An aspartate on one of the target's helices sits in the grip of a nanobody loop, taking hydrogen bonds from four consecutive residues, with aromatic side chains nearby. The target is a dATP/dGTP diphosphohydrolase N-terminal domain-containing protein from Streptomyces.

Target sequence: MTEAKTTKRPARKAAPVTTILTNVKSTHRTVADKQMPIGGGLNPVKAQRYFAEEADRWAFIKVSRDKAGMPGWDAELLEQLYYALASTDDPETAKFHLENVAAYAVAAIEQLDREAR

Starting nanobody: EVQLVESGGGLVQAGGSLRLSCAASGFSISGQQATWYRQAPGKEREWVAAIERFGTTYYADSVKGRFTISRDNSKNTVYLQMNSLKPEDTAVYYCNVLVQRYGGGTTNYWGQGTQVTVSS

Modelled complex:
Amino acid sequence: MTEAKTTKRPARKAAPVTTILTNVKSTHRTVADKQMPIGGGLNPVKAQRYFAEEADRWAFIKVSRDKAGMPGWDAELLEQLYYALASTDDPETAKFHLENVAAYAVAAIEQLDREAR
Amino acid sequence: EVQLVESGGGLVQAGGSLRLSCAASGFSISGQQATWYRQAPGKEREWVAAIERFGTTYYADSVKGRFTISRDNSKNTVYLQMNSLKPEDTAVYYCNVLVQRYGGGTTNYWGQGTQVTVSS
Repeated sequence: MTEAKTTKRPARKAAPVTTILTNVKSTHRTVADKQMPIGGGLNPVKAQRYFAEEADRWAFIKVSRDKAGMPGWDAELLEQLYYALASTDDPETAKFHLENVAAYAVAAIEQLDREAR
Repeated sequence: EVQLVESGGGLVQAGGSLRLSCAASGFSISGQQATWYRQAPGKEREWVAAIERFGTTYYADSVKGRFTISRDNSKNTVYLQMNSLKPEDTAVYYCNVLVQRYGGGTTNYWGQGTQVTVSS
């Protein structure tokens, strides 16, 4: 039996954030049982230094792009991700920045959806 | 009360040096991005130097090798050491600190500026 479900009419949808987070939750379930460190590999001190340098670099790039009128989610996401990776010895700070990465990724997905319309 | 106060400006001969201070109160500059800007009469405000959260510094080409930005967390103060000053460095210098708060908000704090005048 073929399910010919036509998406009938575009109605006012639930907030895009709710839909996106439902998809994110489904993906999270596929990895929820994995346990691994936030990062650092074989040389955590060297890795943390590299992440701090990249965090500073992307923070500078972000400000420069803002001044030029060319902001983007790439610099926003990369700055927060590198802040988190540079702060693994401070779990509360790392968590704060990872929550920002998640929120900014949701916003970026919303932007992609707007552009596809 | 949140405040940034610049000081250390003045009149100096070309080739001289000045150190600007930007003292913060009501919030901590530890781990914050700080930037010096300057504005000469009749010109747009110009970015000069930045110090980032983890200490990386950046400079405009016009001041590289002459100016040094630094931060002293124990004094809650950002500095701009200006050496080999030129008449074209004459401007009002402004300190800016970018604070990112929990919940995603970002606030720029500005001082009122300090005048630097470099005479020939």

All structures and binding changes here come from computer prediction, with nothing measured at the bench. Numbering runs sequentially along each chain, without an antibody scheme, so the aspartate is the target's Asp56. Each step alters the parent, the best binder so far, and its swaps carry forward only if predicted affinity increases.

## Arg53Gln/Arg101Ile

What happens when two binder arginines go together? Arg53, in CDR2, hydrogen-bonds to the target's Asp56 and His97 and rests against Tyr83, while Arg101, in CDR3, grazes Phe96.

Predicted affinity decreases sharply, and no reliable binding pose emerges. Two positive charges vanish at once, so neither swap can be singled out.

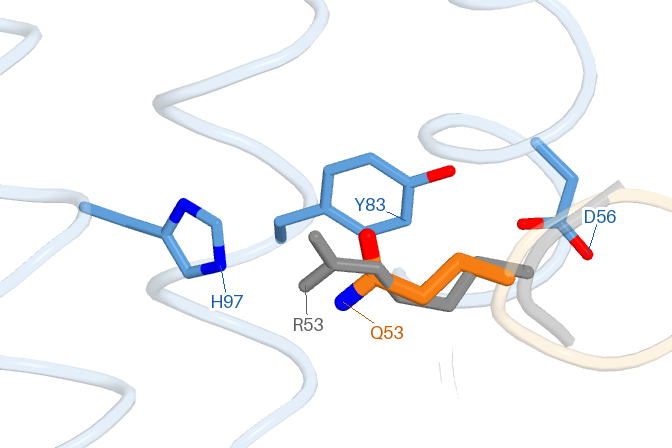
Arg53Gln near the target's Asp56, Tyr83 and His97, with the old side chain gray, the new one orange and target residues blue. These views use one predicted model apiece and draw its polar contacts as dashes; the text goes by what most predictions agree on, which may be fewer bonds.

## Gln33Met

Does methionine suit CDR1, where Gln33 brushes the target's Ala59, Val63, Glu79 and Tyr83?

Predicted affinity decreases. Met33 settles against Val63 alone, and a polar amide may better suit a spot bordering Glu79.

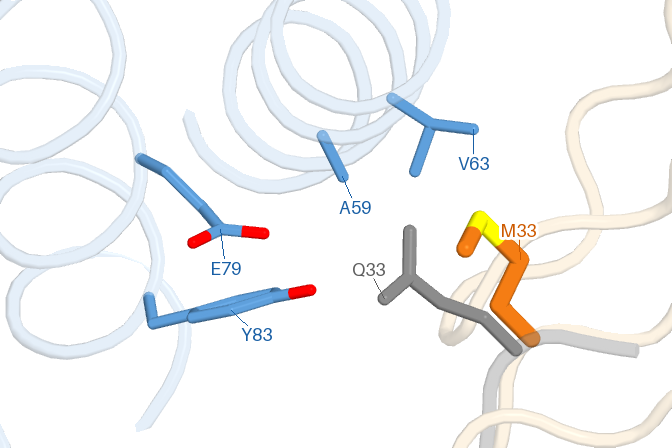
Gln33Met with the target's Ala59, Val63, Glu79 and Tyr83.

## Gln100Met

How does the same swap fare in CDR3, where Gln100 lightly touches the target's Gln80, Asn100 and Tyr104?

Here predicted affinity decreases. Met100 only skims Gln80, Phe96 and His97, apparently gaining too little packing in this parent to replace the amide.

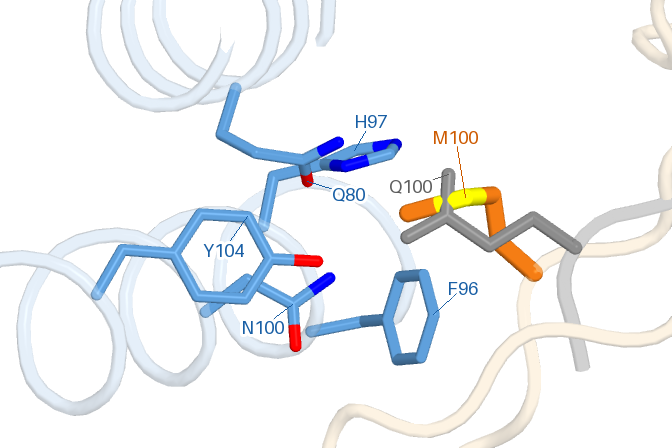
Gln100Met with the target's Gln80, Phe96, His97, Asn100 and Tyr104.

## Tyr58Val

Can valine stand in for CDR2's Tyr58, which lies against the target's Phe60?

The decrease in predicted affinity is large, and the binder cannot be placed with confidence. Valine is probably too short to cover Phe60 as a broad ring does.

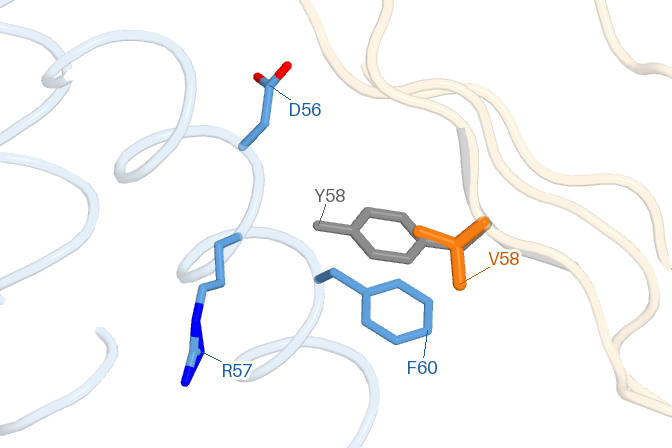
Tyr58Val, laid onto the parent's pose, with the target's Asp56, Arg57 and Phe60.

## Gly55Ser/Tyr58His

What if histidine replaces Tyr58 beside the target's Phe60, while serine replaces Gly55, whose backbone bonds to Asp56?

Predicted affinity decreases steeply, leaving no dependable pose. The smaller, more polar ring may pack poorly, or the CDR2 turn may need glycine's flexibility.

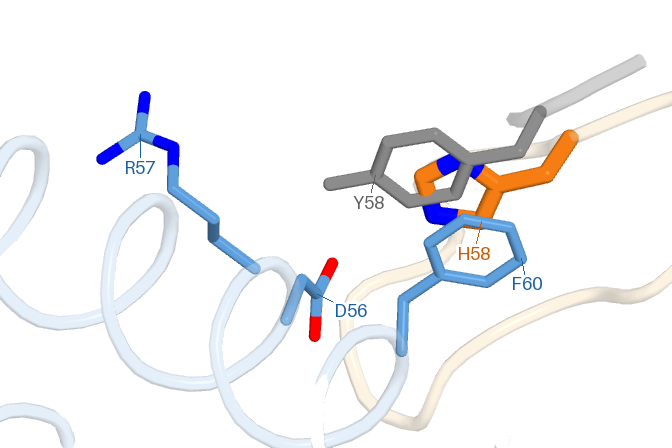
Tyr58His with the target's Asp56, Arg57 and Phe60.

## Thr56Val

CDR2's Thr56 presses against the target's Asp56 and bonds to it through both backbone and side chain. Will similarly shaped valine do?

A large decrease in predicted affinity follows, with no trustworthy pose. Trading a hydroxyl for a methyl likely leaves the carboxylate short of a hydrogen-bond partner.

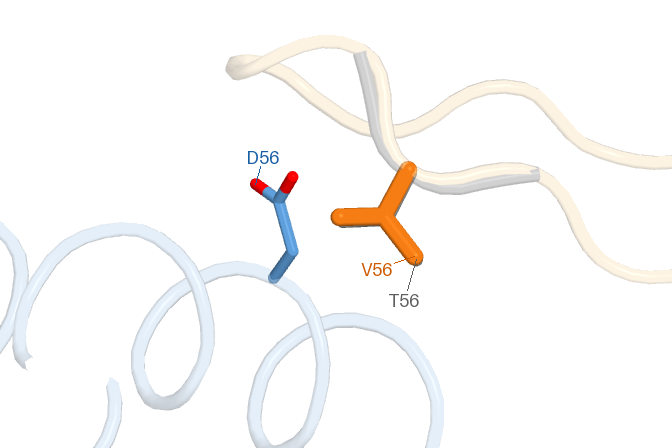
Thr56Val, laid onto the parent's pose, with the target's Asp56.

## Glu52Met

What does methionine do in place of CDR2's Glu52, which lies against the target's Asp56 and Phe60?

Predicted affinity increases, making this the new parent. Met52 keeps both contacts and adds Ala59, while the binder's framework Trp47 reaches the target's Lys67. The swap plausibly relieves repulsion between two acids and better matches the nonpolar surface.

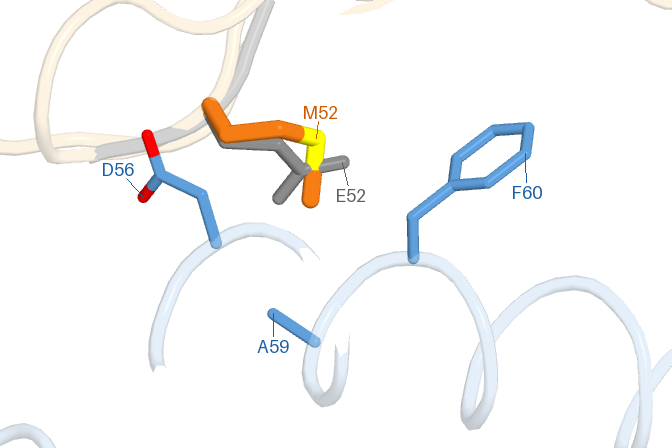
Glu52Met with the target's Asp56, Ala59 and Phe60.

## Arg53Ile/Phe54Gly

Can CDR2 trade two large side chains for smaller ones? Arg53 meets the target's Asp56, Tyr83 and His97, and Phe54 nestles among Ala52, Ala55, Asp56, Tyr83 and Ala86.

Predicted affinity decreases greatly, and the pose becomes uncertain. Glycine would leave the ring's hollow empty, though isoleucine may share the blame.

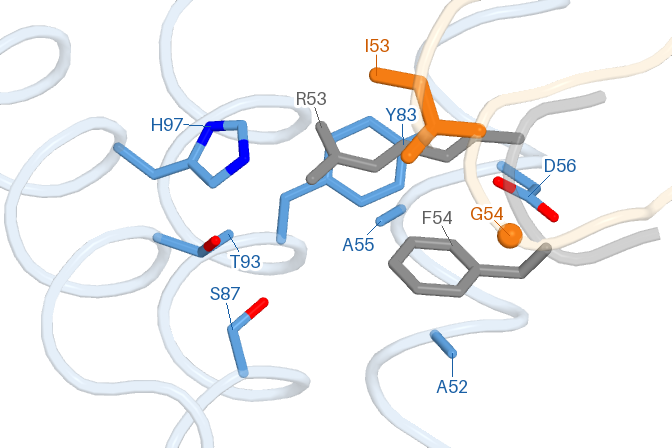
Arg53Ile/Phe54Gly with nearby target residues, including Ala52, Asp56, Tyr83 and His97.

## Arg101Leu

Does the charge matter at CDR3's Arg101, which only grazes the target's Phe96?

Predicted affinity is essentially unchanged. Leu101 touches Phe96 just as faintly, suggesting that this position contributes little.

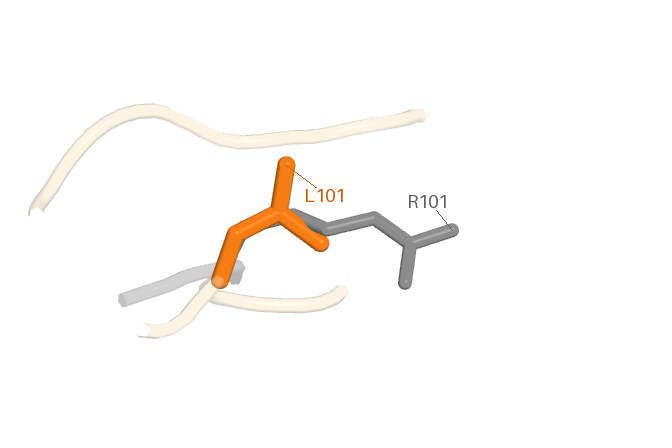
Arg101Leu, with no target residue close enough to be drawn.

## Met52Tyr/Thr56His

Is there room for two rings where Met52 covers the target's Asp56, Ala59 and Phe60, and Thr56 bonds to Asp56?

Predicted affinity holds steady. Tyr52 covers the same three residues, and His56 keeps both hydrogen bonds and reaches the target's Glu53, while the binder's Phe54 loses Ala55. Unlike valine, histidine can donate a side-chain hydrogen bond, which may explain why it is tolerated.

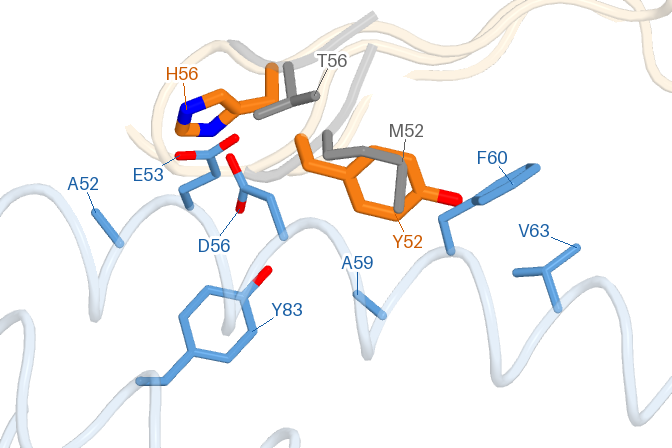
Met52Tyr/Thr56His with nearby target residues, including Glu53, Asp56, Ala59 and Phe60.

## Arg53Lys

Can lysine take over from Arg53 against the target's Asp56, Tyr83 and His97?

Predicted affinity stays about level. Lys53 keeps the Asp56 backbone bond and Tyr83 packing but loses His97. The binder's Phe54 packs less against Ala55 and Asp56, while its Gln100 gains a bond to Tyr104. The His97 bond appears dispensable.

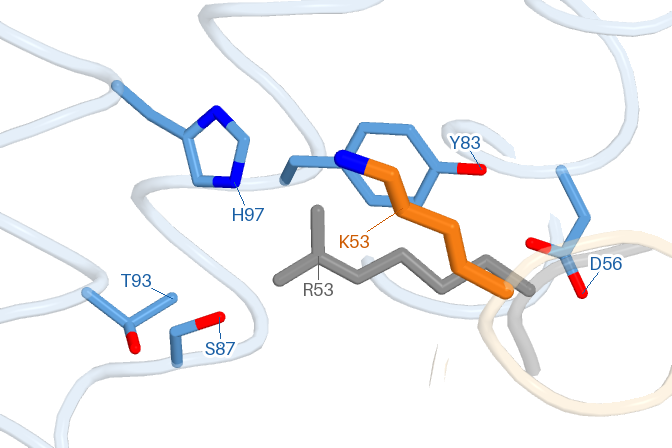
Arg53Lys with the target's Asp56, Tyr83, Ser87, Thr93 and His97.

## Arg53Ile

What does isoleucine do by itself at Arg53's place beside the target's Asp56, Tyr83 and His97?

The result is a decrease in predicted affinity. Ile53 makes the same contacts as lysine, and the binder's Phe54 again loses Ala55, so contacts do not explain the difference. Branching near the backbone may strain the loop.

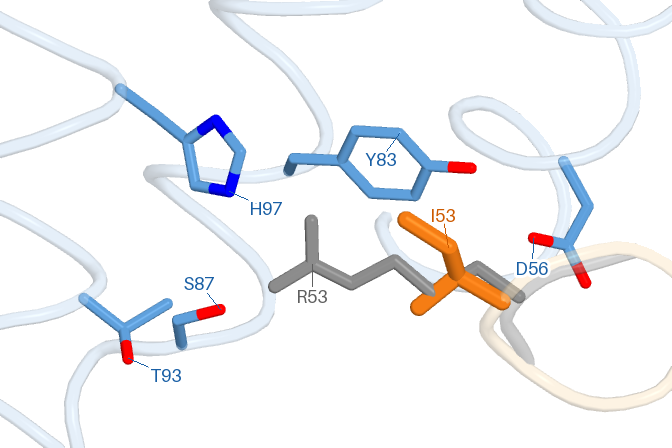
Arg53Ile with the target's Asp56, Tyr83, Ser87, Thr93 and His97.

## Phe54Ile/Tyr102Thr

What if two aromatics go: Phe54, in the hollow beside the target's Tyr83 and Ala86, and CDR3's Tyr102, against Phe96?

Predicted affinity decreases. Ile54 touches Ala52, Glu53 and Asp56 but misses Ala55, Tyr83 and Ala86, and Thr102 hardly reaches Phe96. The binder's Trp47 also loses Lys67, and Arg53 its His97 bond. Thinner packing at either site could be responsible.

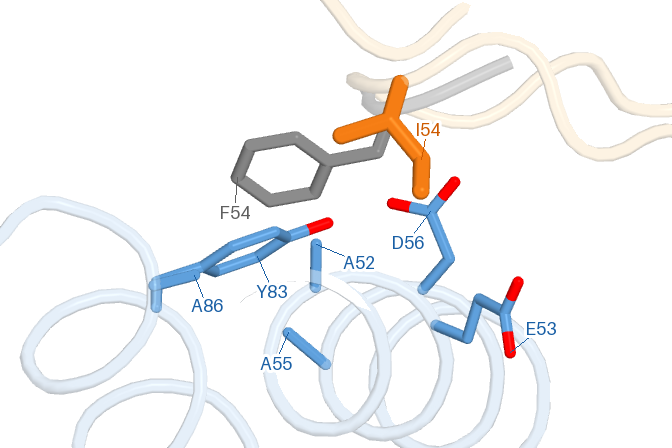
Phe54Ile with the target's Ala52, Glu53, Ala55, Asp56, Tyr83 and Ala86.

## Arg53Gly

Arg53 bonds to the target's Asp56 and His97 and leans on Tyr83. What happens with no side chain there?

Predicted affinity barely moves. Gly53 bonds to both Asp56 and Tyr83 through its backbone, although the binder's Phe54 loses packing against Ala55 and Asp56. The backbone seems to do this position's essential work.

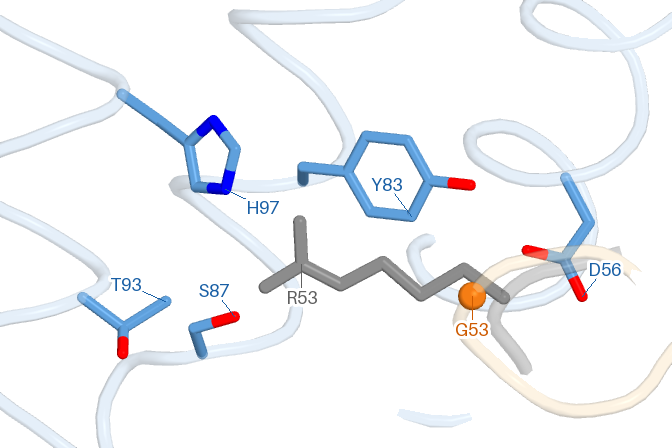
Arg53Gly with the target's Asp56, Tyr83, Ser87, Thr93 and His97.

## Gln32Lys/Tyr102Arg

How do two added positive charges fare, replacing CDR1's Gln32, which has no lasting target contact, and Tyr102, which rests on the target's Phe96?

Predicted affinity increases, and both swaps join the parent. Arg102 still lies against Phe96 and forms a salt bridge with Glu99, while Lys32 makes no stable contact. The binder's Gln100 gains a bond to Tyr104, and Trp47 loses Lys67. The salt bridge is a plausible cause, but neither swap is tested alone.

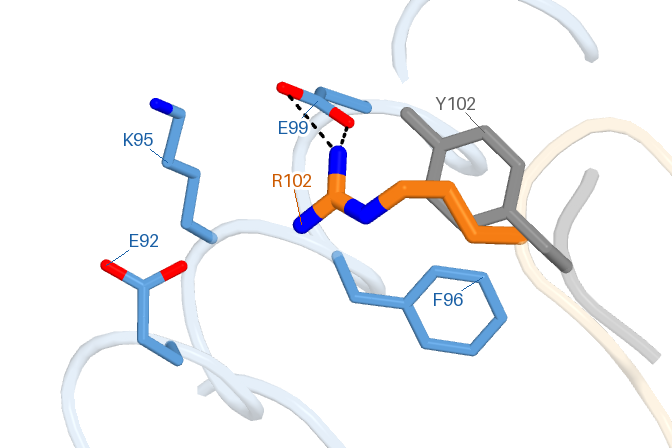
Tyr102Arg with the target's Glu92, Lys95, Phe96 and Glu99.

## Arg53His/Phe54Leu

Can histidine and leucine serve where Arg53 meets the target's Asp56, Tyr83 and His97, and Phe54 fills the neighbouring hollow?

There is a decrease in predicted affinity. His53 packs and bonds with Tyr83 but loses Asp56 and His97. Leu54 keeps Ala52, Asp56 and Tyr83 but misses Ala55 and Ala86. The lost backbone bond, the emptier hollow or both may be the cause.

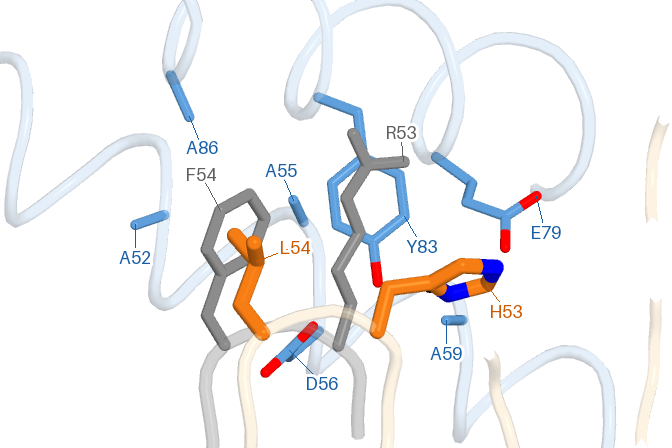
Arg53His/Phe54Leu with nearby target residues, including Ala52, Ala55, Asp56, Tyr83 and Ala86.

## Gln100Met in the current parent

Gln100 now bonds to the target's Gln80 and Tyr104 and lies against Phe96. What does methionine do in this setting?

Predicted affinity remains about the same. Met100 gives up the hydrogen bonds but packs against Tyr83 and Phe96. That firmer packing, absent in the earlier attempt, may offset the loss.

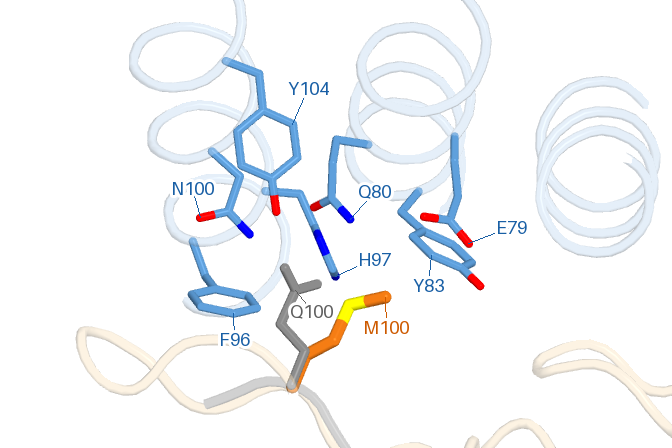
Gln100Met with nearby target residues, including Gln80, Tyr83, Phe96 and Tyr104.

## Gly103Phe

What comes of putting a large ring at CDR3's Gly103, which has no consistent contact with the target?

Predicted affinity increases, and the swap is kept. Phe103 merely brushes the target's Glu99, too little to explain the gain. Replacing glycine may steady the loop around the binder's Arg102.

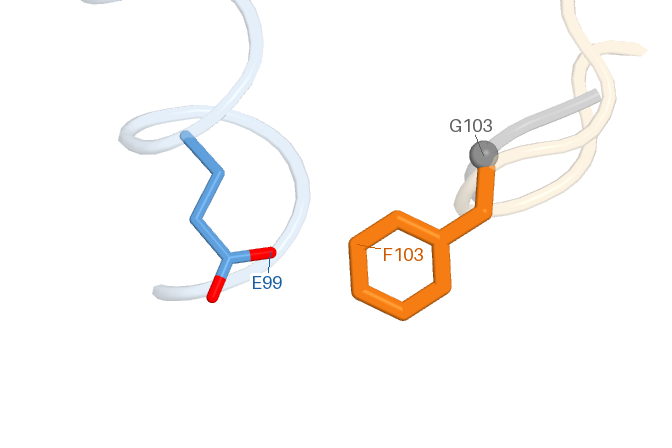
Gly103Phe with the target's Glu99.

## What does this target want from a binder?

The best design carries Gln32Lys/Glu52Met/Tyr102Arg/Gly103Phe. Its modelled interface is confident, and its predicted affinity is far above the starting nanobody's.

Final nanobody: EVQLVESGGGLVQAGGSLRLSCAASGFSISGKQATWYRQAPGKEREWVAAIMRFGTTYYADSVKGRFTISRDNSKNTVYLQMNSLKPEDTAVYYCNVLVQRRFGGTTNYWGQGTQVTVSS

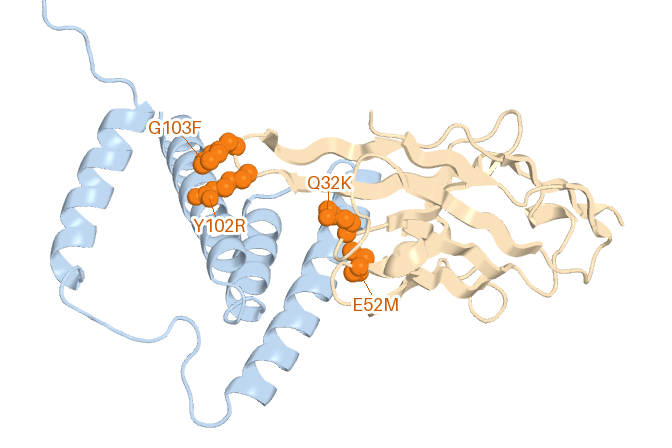
The final complex, with the target pale blue, the binder pale orange and side chains that differ from the start as orange spheres.

The predictions favor a CDR2 whose residues 53 to 56 offer backbone hydrogen bonds to the target's Asp56, with a side-chain donor such as threonine at binder position 56. They favor keeping Gly55 and the Phe54 ring that fills the hollow beside the target's Tyr83, although both are only changed alongside other swaps. The target's Phe60 is best covered by the binder's Trp47, Tyr58 and a sizeable uncharged residue at 52.

In CDR3, the favored design lays Arg102 across the target's Phe96, with salt bridges to Glu92 and Glu99, and has phenylalanine next to it at 103. Its Gln100 bonds to the target's Gln80, Asn100 and Tyr104. Binder position 101 tolerates leucine, and 53 accepts lysine or glycine.

The predictions argue against glutamate at binder position 52, valine at 56 or 58, isoleucine at 53 and methionine at 33, and every design with a smaller side chain at 54 has lower predicted affinity.